The target is a TetR family transcriptional regulator from Actinomycetes.

Target sequence: MLHRHFTDFDAFLAELILDRVRGIEDRTTTLRAAAGTGSVVDNLVDALQDLFGPVTVAIVALITFRDGLRARLREAGLTGIPLAMQGTAMIAAYLTAERKLRRLAGDADIDTLAPTLVGAGHLLFADRTIAPPQTAAVRKMVTTVIAGALRPLPS

Starting minibinder sequence: DEEDVEEMLEEFMEEIEELAEVLAGMNPHYVIELLIEILKFLLERFKDFGDDNGEEVFEELKDILGNVDDIDPFDFDDDDDFEEIIEILRR

In silico complex, binder last:
């Protein structure tokens, strides 16, 4: 390999974050393949719990505090809040697949729903002092956010 | 070369300690899991450079990771938890 070692710690952290971004892209394939199976709510709960493990929450905080890390991430082509942006794309891809399968309303506003789910998810997971939120709390948030998009067929 | 890698590792361990201090107000579970991820990534990247810089340096890093991984985040107490993490990182 041509790599010798990292130039500084922020370059090292940026490489770690890029590796996790690639992991989210892989998980996007798995989540999208789950479209049409299980419930939409449960699939979203599982995806958000997977996305917002303690490491993701800590990385988002770290990016907020380290100017050098943000600079390295911009140099690597990542803008905004890495991981959260990729998580939003993952959720949007899944919801698009479910809308295509008619498990969401045809007029579901995925461009709003996806970032809403990720933003509310981030707050819910980051607002814990000792333990991650109970699955029931995550499910309640997801159900509330997407209730209008899960319209049952009229009888 | 071996001395350059040892100096880089020492510099990185100092940065990791400082990072843990900056995050001291955060949930200790999040800090511990981030430290585990950082240490695992560091171990993997040292091996990727194809340099066995002496078993001692590599074994020291594995010992630090093992000690951090053994911390029970649900037994963590606010004031004592930060000092425990720092003590492990100082190795």

All structures and binding outcomes here are computed predictions about the interface, and none has been tested by experiment.

## Round 1

The starting design is the first baseline and receives Phe12Leu/Met26Val/Asn27Asp. Binder Phe12, in helix 1, rests against target Phe6, Asp8, Phe9 and Phe12. In the following loop, Met26 contacts target Ala58, and Asn27 hydrogen-bonds to the backbone of target Thr129. Against the baseline, the combination likely ties on predicted binding and is not kept.

All three new residues only graze the target. New contacts elsewhere, from binder Leu19, Leu23 and Tyr30 to target Arg66, Ala61 and Ala131 respectively, may compensate.

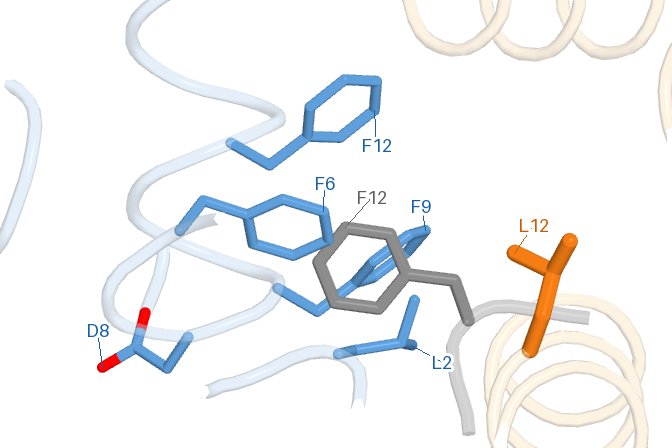
Phe12Leu, with the old side chain in gray, the new one in orange, and target residues including Phe6, Phe9 and Phe12 in blue. Dashes in these pictures mark polar contacts in a single prediction; a bond that most other predictions lack is treated as absent in the text.

## Round 2

Phe12Tyr adds a hydroxyl to the binder ring that lies among target Phe6, Phe9 and Phe12. The predicted outcome is about the same affinity, so the baseline stands.

The tyrosine still meets target Phe9 and Phe12 and hydrogen-bonds to the backbone of Phe6. Either ring appears to suit this aromatic patch.

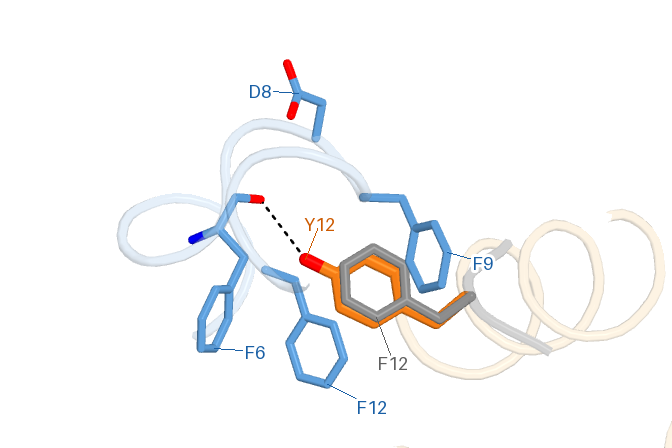
Phe12Tyr beside target Phe6, Asp8, Phe9 and Phe12.

## Round 3

Met8Glu replaces a helix 1 residue that only brushes target Phe6. With this change, the computed affinity falls, and Met8 stays.

The glutamate makes faint contact with target Leu2, His3 and Arg4 but forms no salt bridge. An unpaired charge may be costly at the edge of a hydrophobic patch.

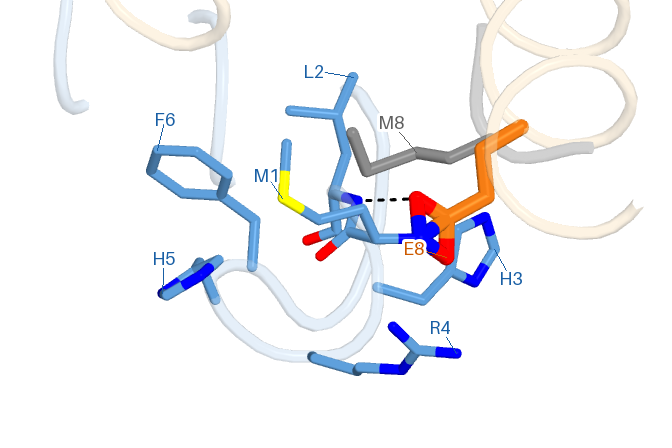
Met8Glu beside target residues Met1 through Phe6.

## Round 4

Met8Lys/Leu34Phe/Ile38Leu alters the same residue near target Phe6, plus two in helix 2: Leu34, which contacts target Ala58, and Ile38, which contacts target Phe12 and Leu13. Adding these changes is expected to weaken binding, and they are dropped.

Lys8 hydrogen-bonds to the backbone of target Thr7, and Phe34 extends to target Leu62. However, Leu38 no longer reaches target Leu13, and binder Met26 loses target Ala58. Disturbed packing or another charge at position 8 could be responsible.

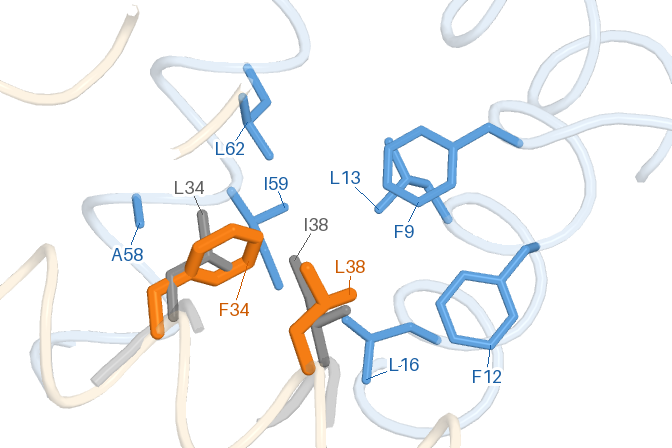
Leu34Phe/Ile38Leu with target residues including Phe12, Leu13, Ala58 and Leu62.

## Round 5

Leu19Val shortens a helix 1 side chain that lies against target Phe9 and Leu62. In the prediction, this probably leaves the binder holding the target more tightly, and the variant becomes the baseline.

Valine keeps both contacts. Elsewhere, binder Glu18 forms a salt bridge with target Arg66, Leu23 meets target Ala61, and Leu34 meets target Ile59. The smaller side chain may let the neighbouring surfaces settle closer together.

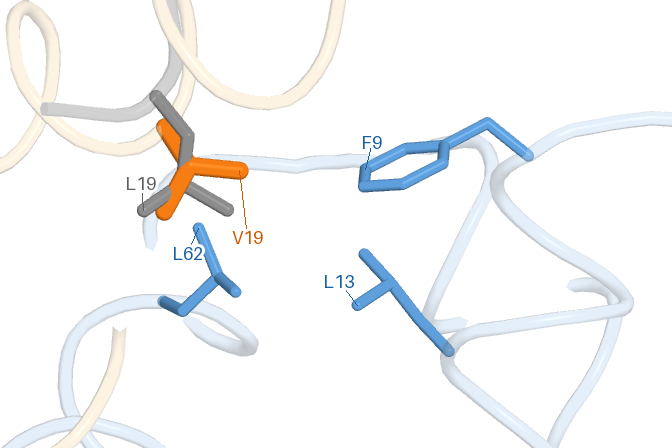
Leu19Val facing target Phe9, Leu13 and Leu62.

## Round 6

Phe12Tyr is applied to the Val19 baseline, where binder Phe12 touches target Asp8, Phe9 and Phe12. The predicted verdict for binding is no real change, and phenylalanine stays.

Tyrosine contacts target Phe6, Phe9 and Phe12 and hydrogen-bonds to the backbone of Thr7. The bridge from binder Glu18 to target Arg66 disappears, so small gains and losses may cancel.

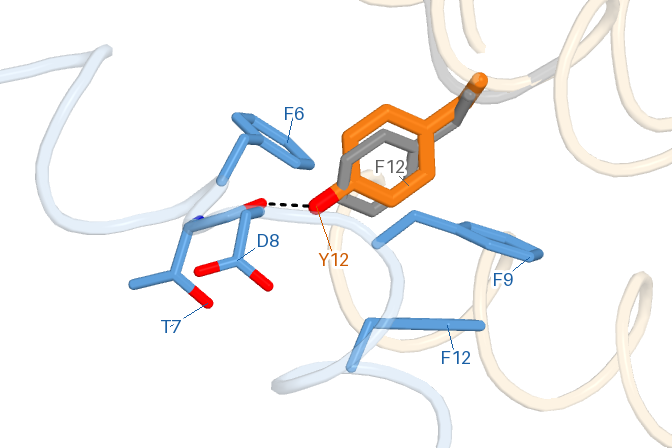
Phe12Tyr with target Phe6, Thr7, Asp8, Phe9 and Phe12.

## Round 7

Tyr30Leu replaces a helix 2 residue that lies on target Pro54 and Val57 and hydrogen-bonds to the backbone of target Phe125. Against the baseline, it likely loses on predicted binding and is set aside.

Leucine touches target Pro54, Val57 and Ala58, but its side chain cannot form the hydrogen bond. Binder Met26 gains target Phe65, while Val19 loses target Phe9 and Leu23 loses target Ala61. The tyrosine may therefore help to seat the whole binder.

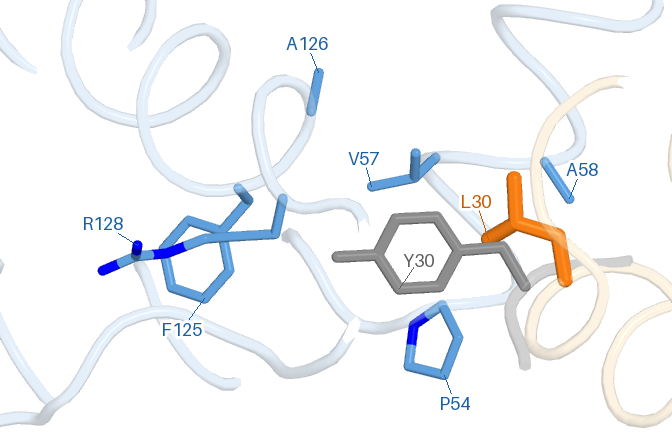
Tyr30Leu near target Pro54, Val57, Ala58 and Phe125.

## Round 8

Arg45Lys exchanges one positive side chain for another in helix 2, where the arginine leans on target Phe6. The predicted outcome is essentially unchanged affinity, and Arg45 stays.

Lysine keeps that contact and forms a salt bridge with target Glu15. Such pairs often add little when water competes for both charges, which may apply here.

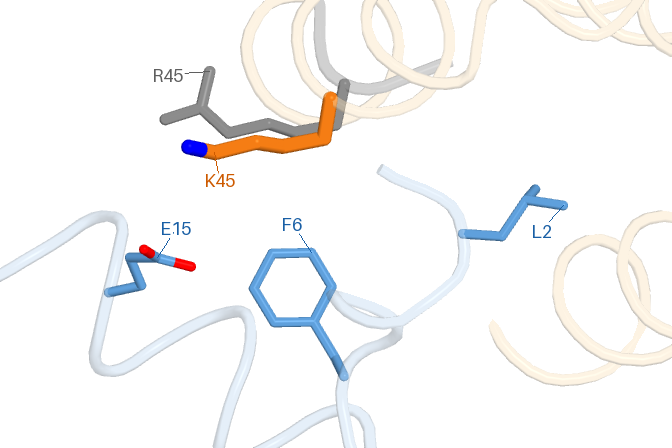
Arg45Lys with target Leu2, Phe6 and Glu15.

## Round 9

Phe46Trp enlarges a helix 2 ring that contacts target Leu2. With this change, the modelled affinity falls, so the baseline is retained.

Tryptophan makes no lasting contact with the target. Its larger ring may fit poorly in the space that phenylalanine occupies.

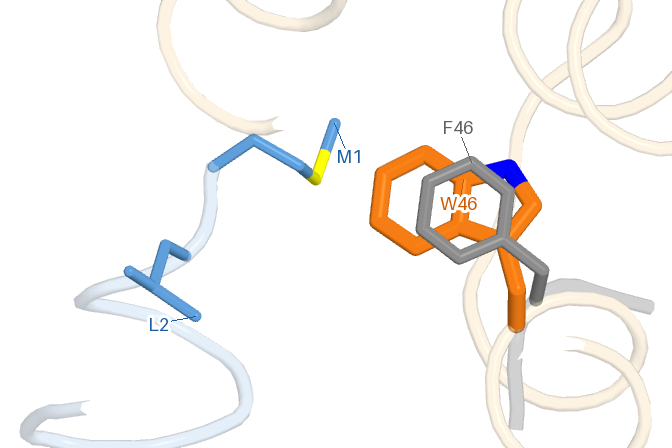
Phe46Trp near target Met1 and Leu2.

## Round 10

His29Tyr/Tyr30Glu/Pro73Met alters the start of helix 2 and a later loop. Binder His29 and Tyr30 both contact target Pro54, Tyr30 also engages target Val57 and the Phe125 backbone, and Pro73 skims target Ile130. Adding these changes is expected to make binding far weaker, and none is kept.

Tyr29 shifts to target Ile130, Met73 has no stable partner, and Glu30 retains only glancing contacts, without the hydrogen bond. Binder Glu37 also loses target Val55. Putting a charge in place of Tyr30 on this nonpolar surface is a plausible cause, consistent with round 7, although its share cannot be isolated.

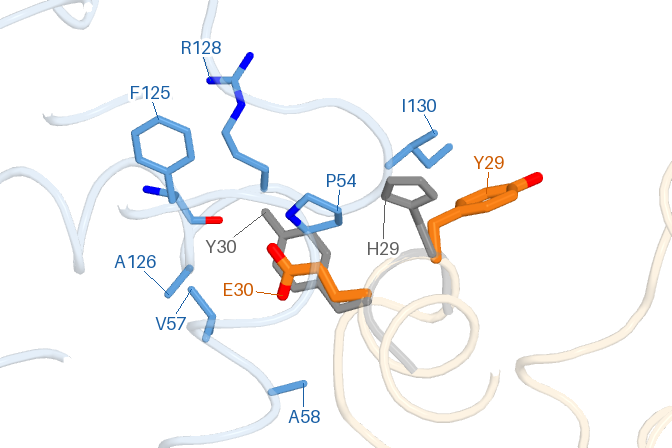
His29Tyr/Tyr30Glu with target residues including Pro54, Val57, Phe125 and Ile130.

## Round 11

Glu18Asp/Leu23Tyr/Phe49Met spans two helices. In helix 1, Glu18 pairs with target Arg66, and Leu23 sits against target Ala61, Leu62 and Phe65. In helix 2, Phe49 contacts target Met1 and Leu2. The set is predicted to leave the binder much less tightly bound and is discarded.

The shorter Asp18 loses the salt bridge, while Met49 preserves its contacts. Tyr23 keeps target Ala61 and hydrogen-bonds to the backbones of Ala58 and Leu62, but leaves Phe65. Binder Met26 and Leu34 lose target Ala58 and Ile59 respectively, though Phe74 gains target Ala131. A bulky, more polar residue at position 23 may disrupt the surrounding packing, but it is not tested alone.

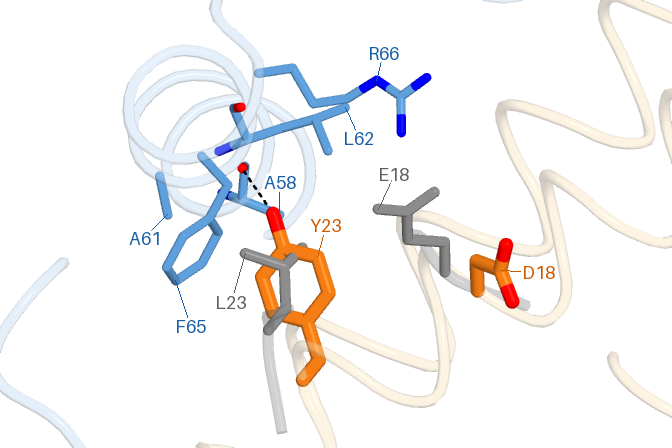
Glu18Asp/Leu23Tyr with target Ala58, Ala61, Leu62, Phe65 and Arg66.

## Round 12

In Glu3Tyr/Phe46Leu/Phe74Ile, binder Glu3 of helix 1 has no regular partner, Phe46 contacts target Leu2, and loop residue Phe74 grazes target Ile130. If these changes are introduced, the computed verdict for binding is little change, and the baseline stands.

None of the new residues holds a target contact. The Leu2 contact thus seems dispensable, which points to the bulk of tryptophan as the problem in round 9.

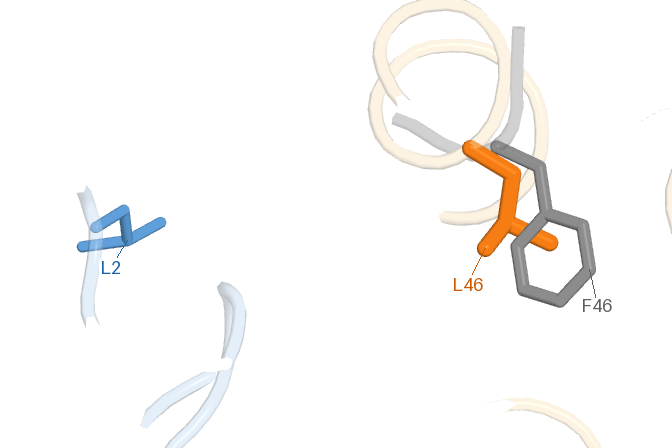
Phe46Leu near target Leu2.

## Round 13

Phe49Val removes a helix 2 ring lying against target Met1 and Leu2. Against the baseline, it likely ties on predicted binding and is not adopted.

Valine only brushes target Met1, and binder Leu34 loses target Ile59. The contacts given up appear to contribute little.

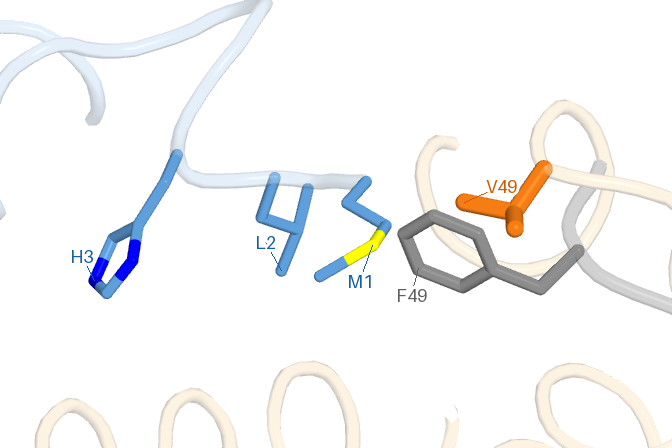
Phe49Val beside target Met1, Leu2 and His3.

## Round 14

Val5Leu/Phe12Tyr/Val22Gln lies entirely in helix 1. Binder Val5 has no consistent target contact, Phe12 touches target Asp8, Phe9 and Phe12, and Val22 touches target Phe65. The predicted outcome is a gain of affinity, and all three changes join Leu19Val in the baseline.

Leu5 remains off the interface, and Tyr12 contacts target Phe9 and Phe12. Gln22 keeps target Phe65 and adds packing and a hydrogen bond with target Arg66, which loses its bridge to binder Glu18. Since Phe12Tyr alone ties twice, the longer, polar glutamine is the likeliest contributor, but an effect of Leu5 or of the combination remains possible.

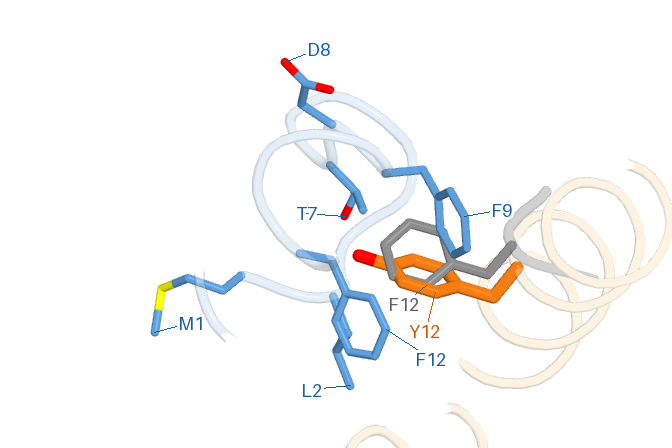
Phe12Tyr with target residues including Thr7, Asp8, Phe9 and Phe12.

## Round 15

Phe46Trp is applied to the new baseline, in which Phe46 has no persistent target contact. With this change, the predicted affinity falls, and Phe46 stays.

Tryptophan now reaches target Phe6, but binder Glu37 loses target Leu16. Accommodating the large ring may displace helix 2, although the contacts alone do not establish this.

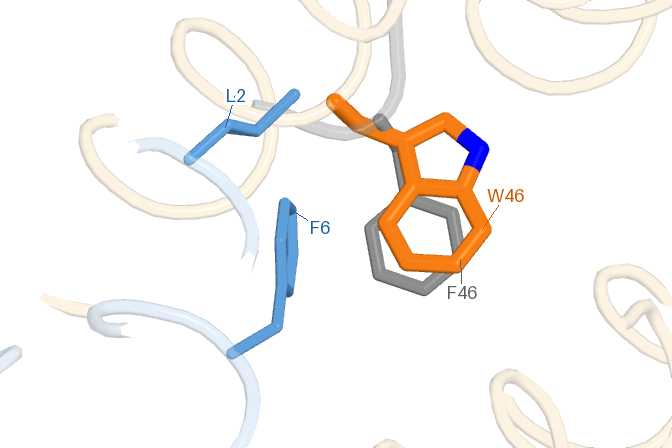
Phe46Trp with target Leu2 and Phe6.

## Round 16

Arg45Lys replaces an arginine that now only skims target Phe12 and Glu15. Adding it is expected to make binding about the same, and it is not carried forward.

Lysine again contacts target Phe6 and pairs with target Glu15, while binder Phe41 loses target Asp19. As in round 8, this salt bridge seems to offer no net benefit.

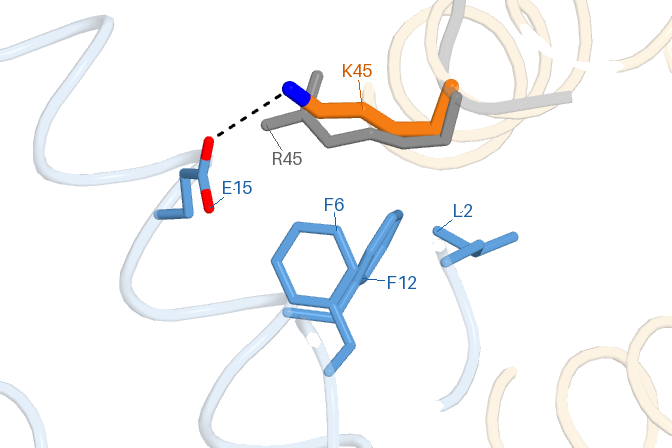
Arg45Lys near target Leu2, Phe6, Phe12 and Glu15.

## Round 17

Met26Leu alters the loop residue resting on target Ala58. As modelled, it probably leaves the binder just as tightly bound, so Met26 stays.

Leucine contacts both Ala58 and Ala61 of the target. Either nonpolar side chain appears adequate to cover these small residues.

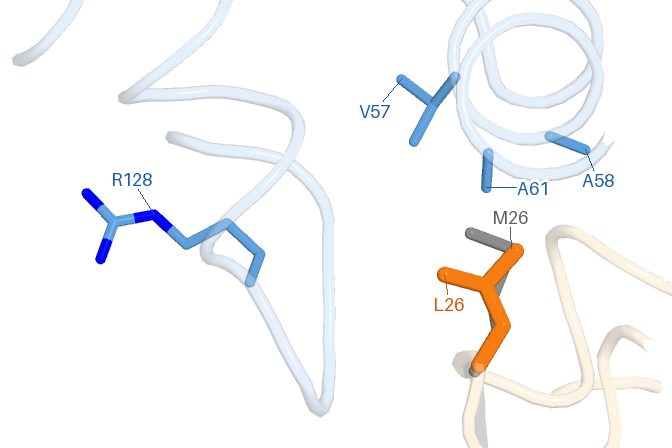
Met26Leu with target Val57, Ala58, Ala61 and Arg128.

## Round 18

In Met26Ala/Phe41Tyr/Phe74Tyr, binder Met26 contacts target Ala58, Phe41 of helix 2 lies across target Phe12, Glu15, Leu16 and Asp19, and Phe74 contacts target Ile130. The predicted verdict for binding is no appreciable change, and the baseline is retained.

Both tyrosines preserve the packing, and Tyr41 adds hydrogen bonds to target Asp19 and the backbone of target Glu15. Ala26 only grazes target Arg128. Binder Asn27 trades its hydrogen bond to the target Ile130 backbone for contact with Arg128, and binder Phe46 gains target Phe6. The new bonds may be offset by losses in the loop.

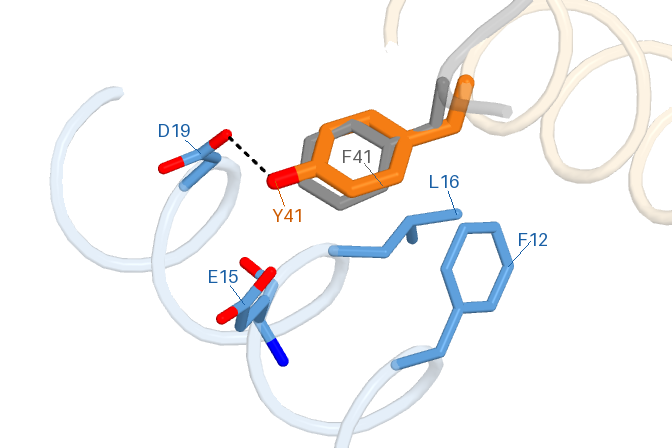
Phe41Tyr facing target Phe12, Glu15, Leu16 and Asp19.

## What the predictions favor

The best design overall carries Val5Leu/Phe12Tyr/Leu19Val/Val22Gln. It is predicted to bind better than the starting design, and its interface is modelled with confidence.

Final sequence: DEEDLEEMLEEYMEEIEEVAEQLAGMNPHYVIELLIEILKFLLERFKDFGDDNGEEVFEELKDILGNVDDIDPFDFDDDDDFEEIIEILRR

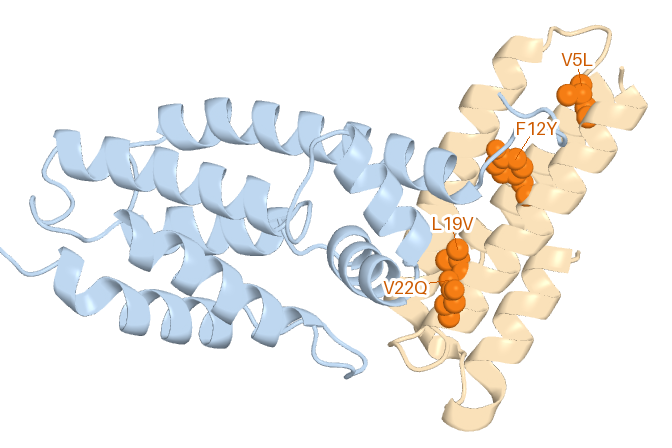
The final complex, with the target in pale blue, the binder in pale orange, and side chains that differ from the start as orange spheres.

The predictions favor a largely hydrophobic face built from two helices. In helix 1, this means phenylalanine or tyrosine at position 12 against target Phe9 and Phe12, Ile16 on target Phe9, a compact valine at 19, and leucine at 23 against target Ala61, Leu62 and Phe65. Binder Glu15 and Gln22 provide polar partners for target Arg66.

In helix 2, the predictions favor Tyr30, which covers target Pro54 and Val57 while bonding to the Phe125 backbone. Binder Leu34, Ile38, Phe41 and Leu42 complete the nonpolar face, and Glu37, never varied, pairs with target Arg20. Between the helices, Asn27 bonds to the backbones of target Thr129 and Ile130.

Binder positions 26, 45, 49 and 74 tolerate some substitution, and extra hydrogen bonds or salt bridges do not reliably raise predicted affinity. The predictions disfavor glutamate at 8, tryptophan at 46 and the tested replacements of Tyr30. Tyrosine at 23 and Leu34Phe/Ile38Leu also appear best avoided, though that evidence comes only from combined changes.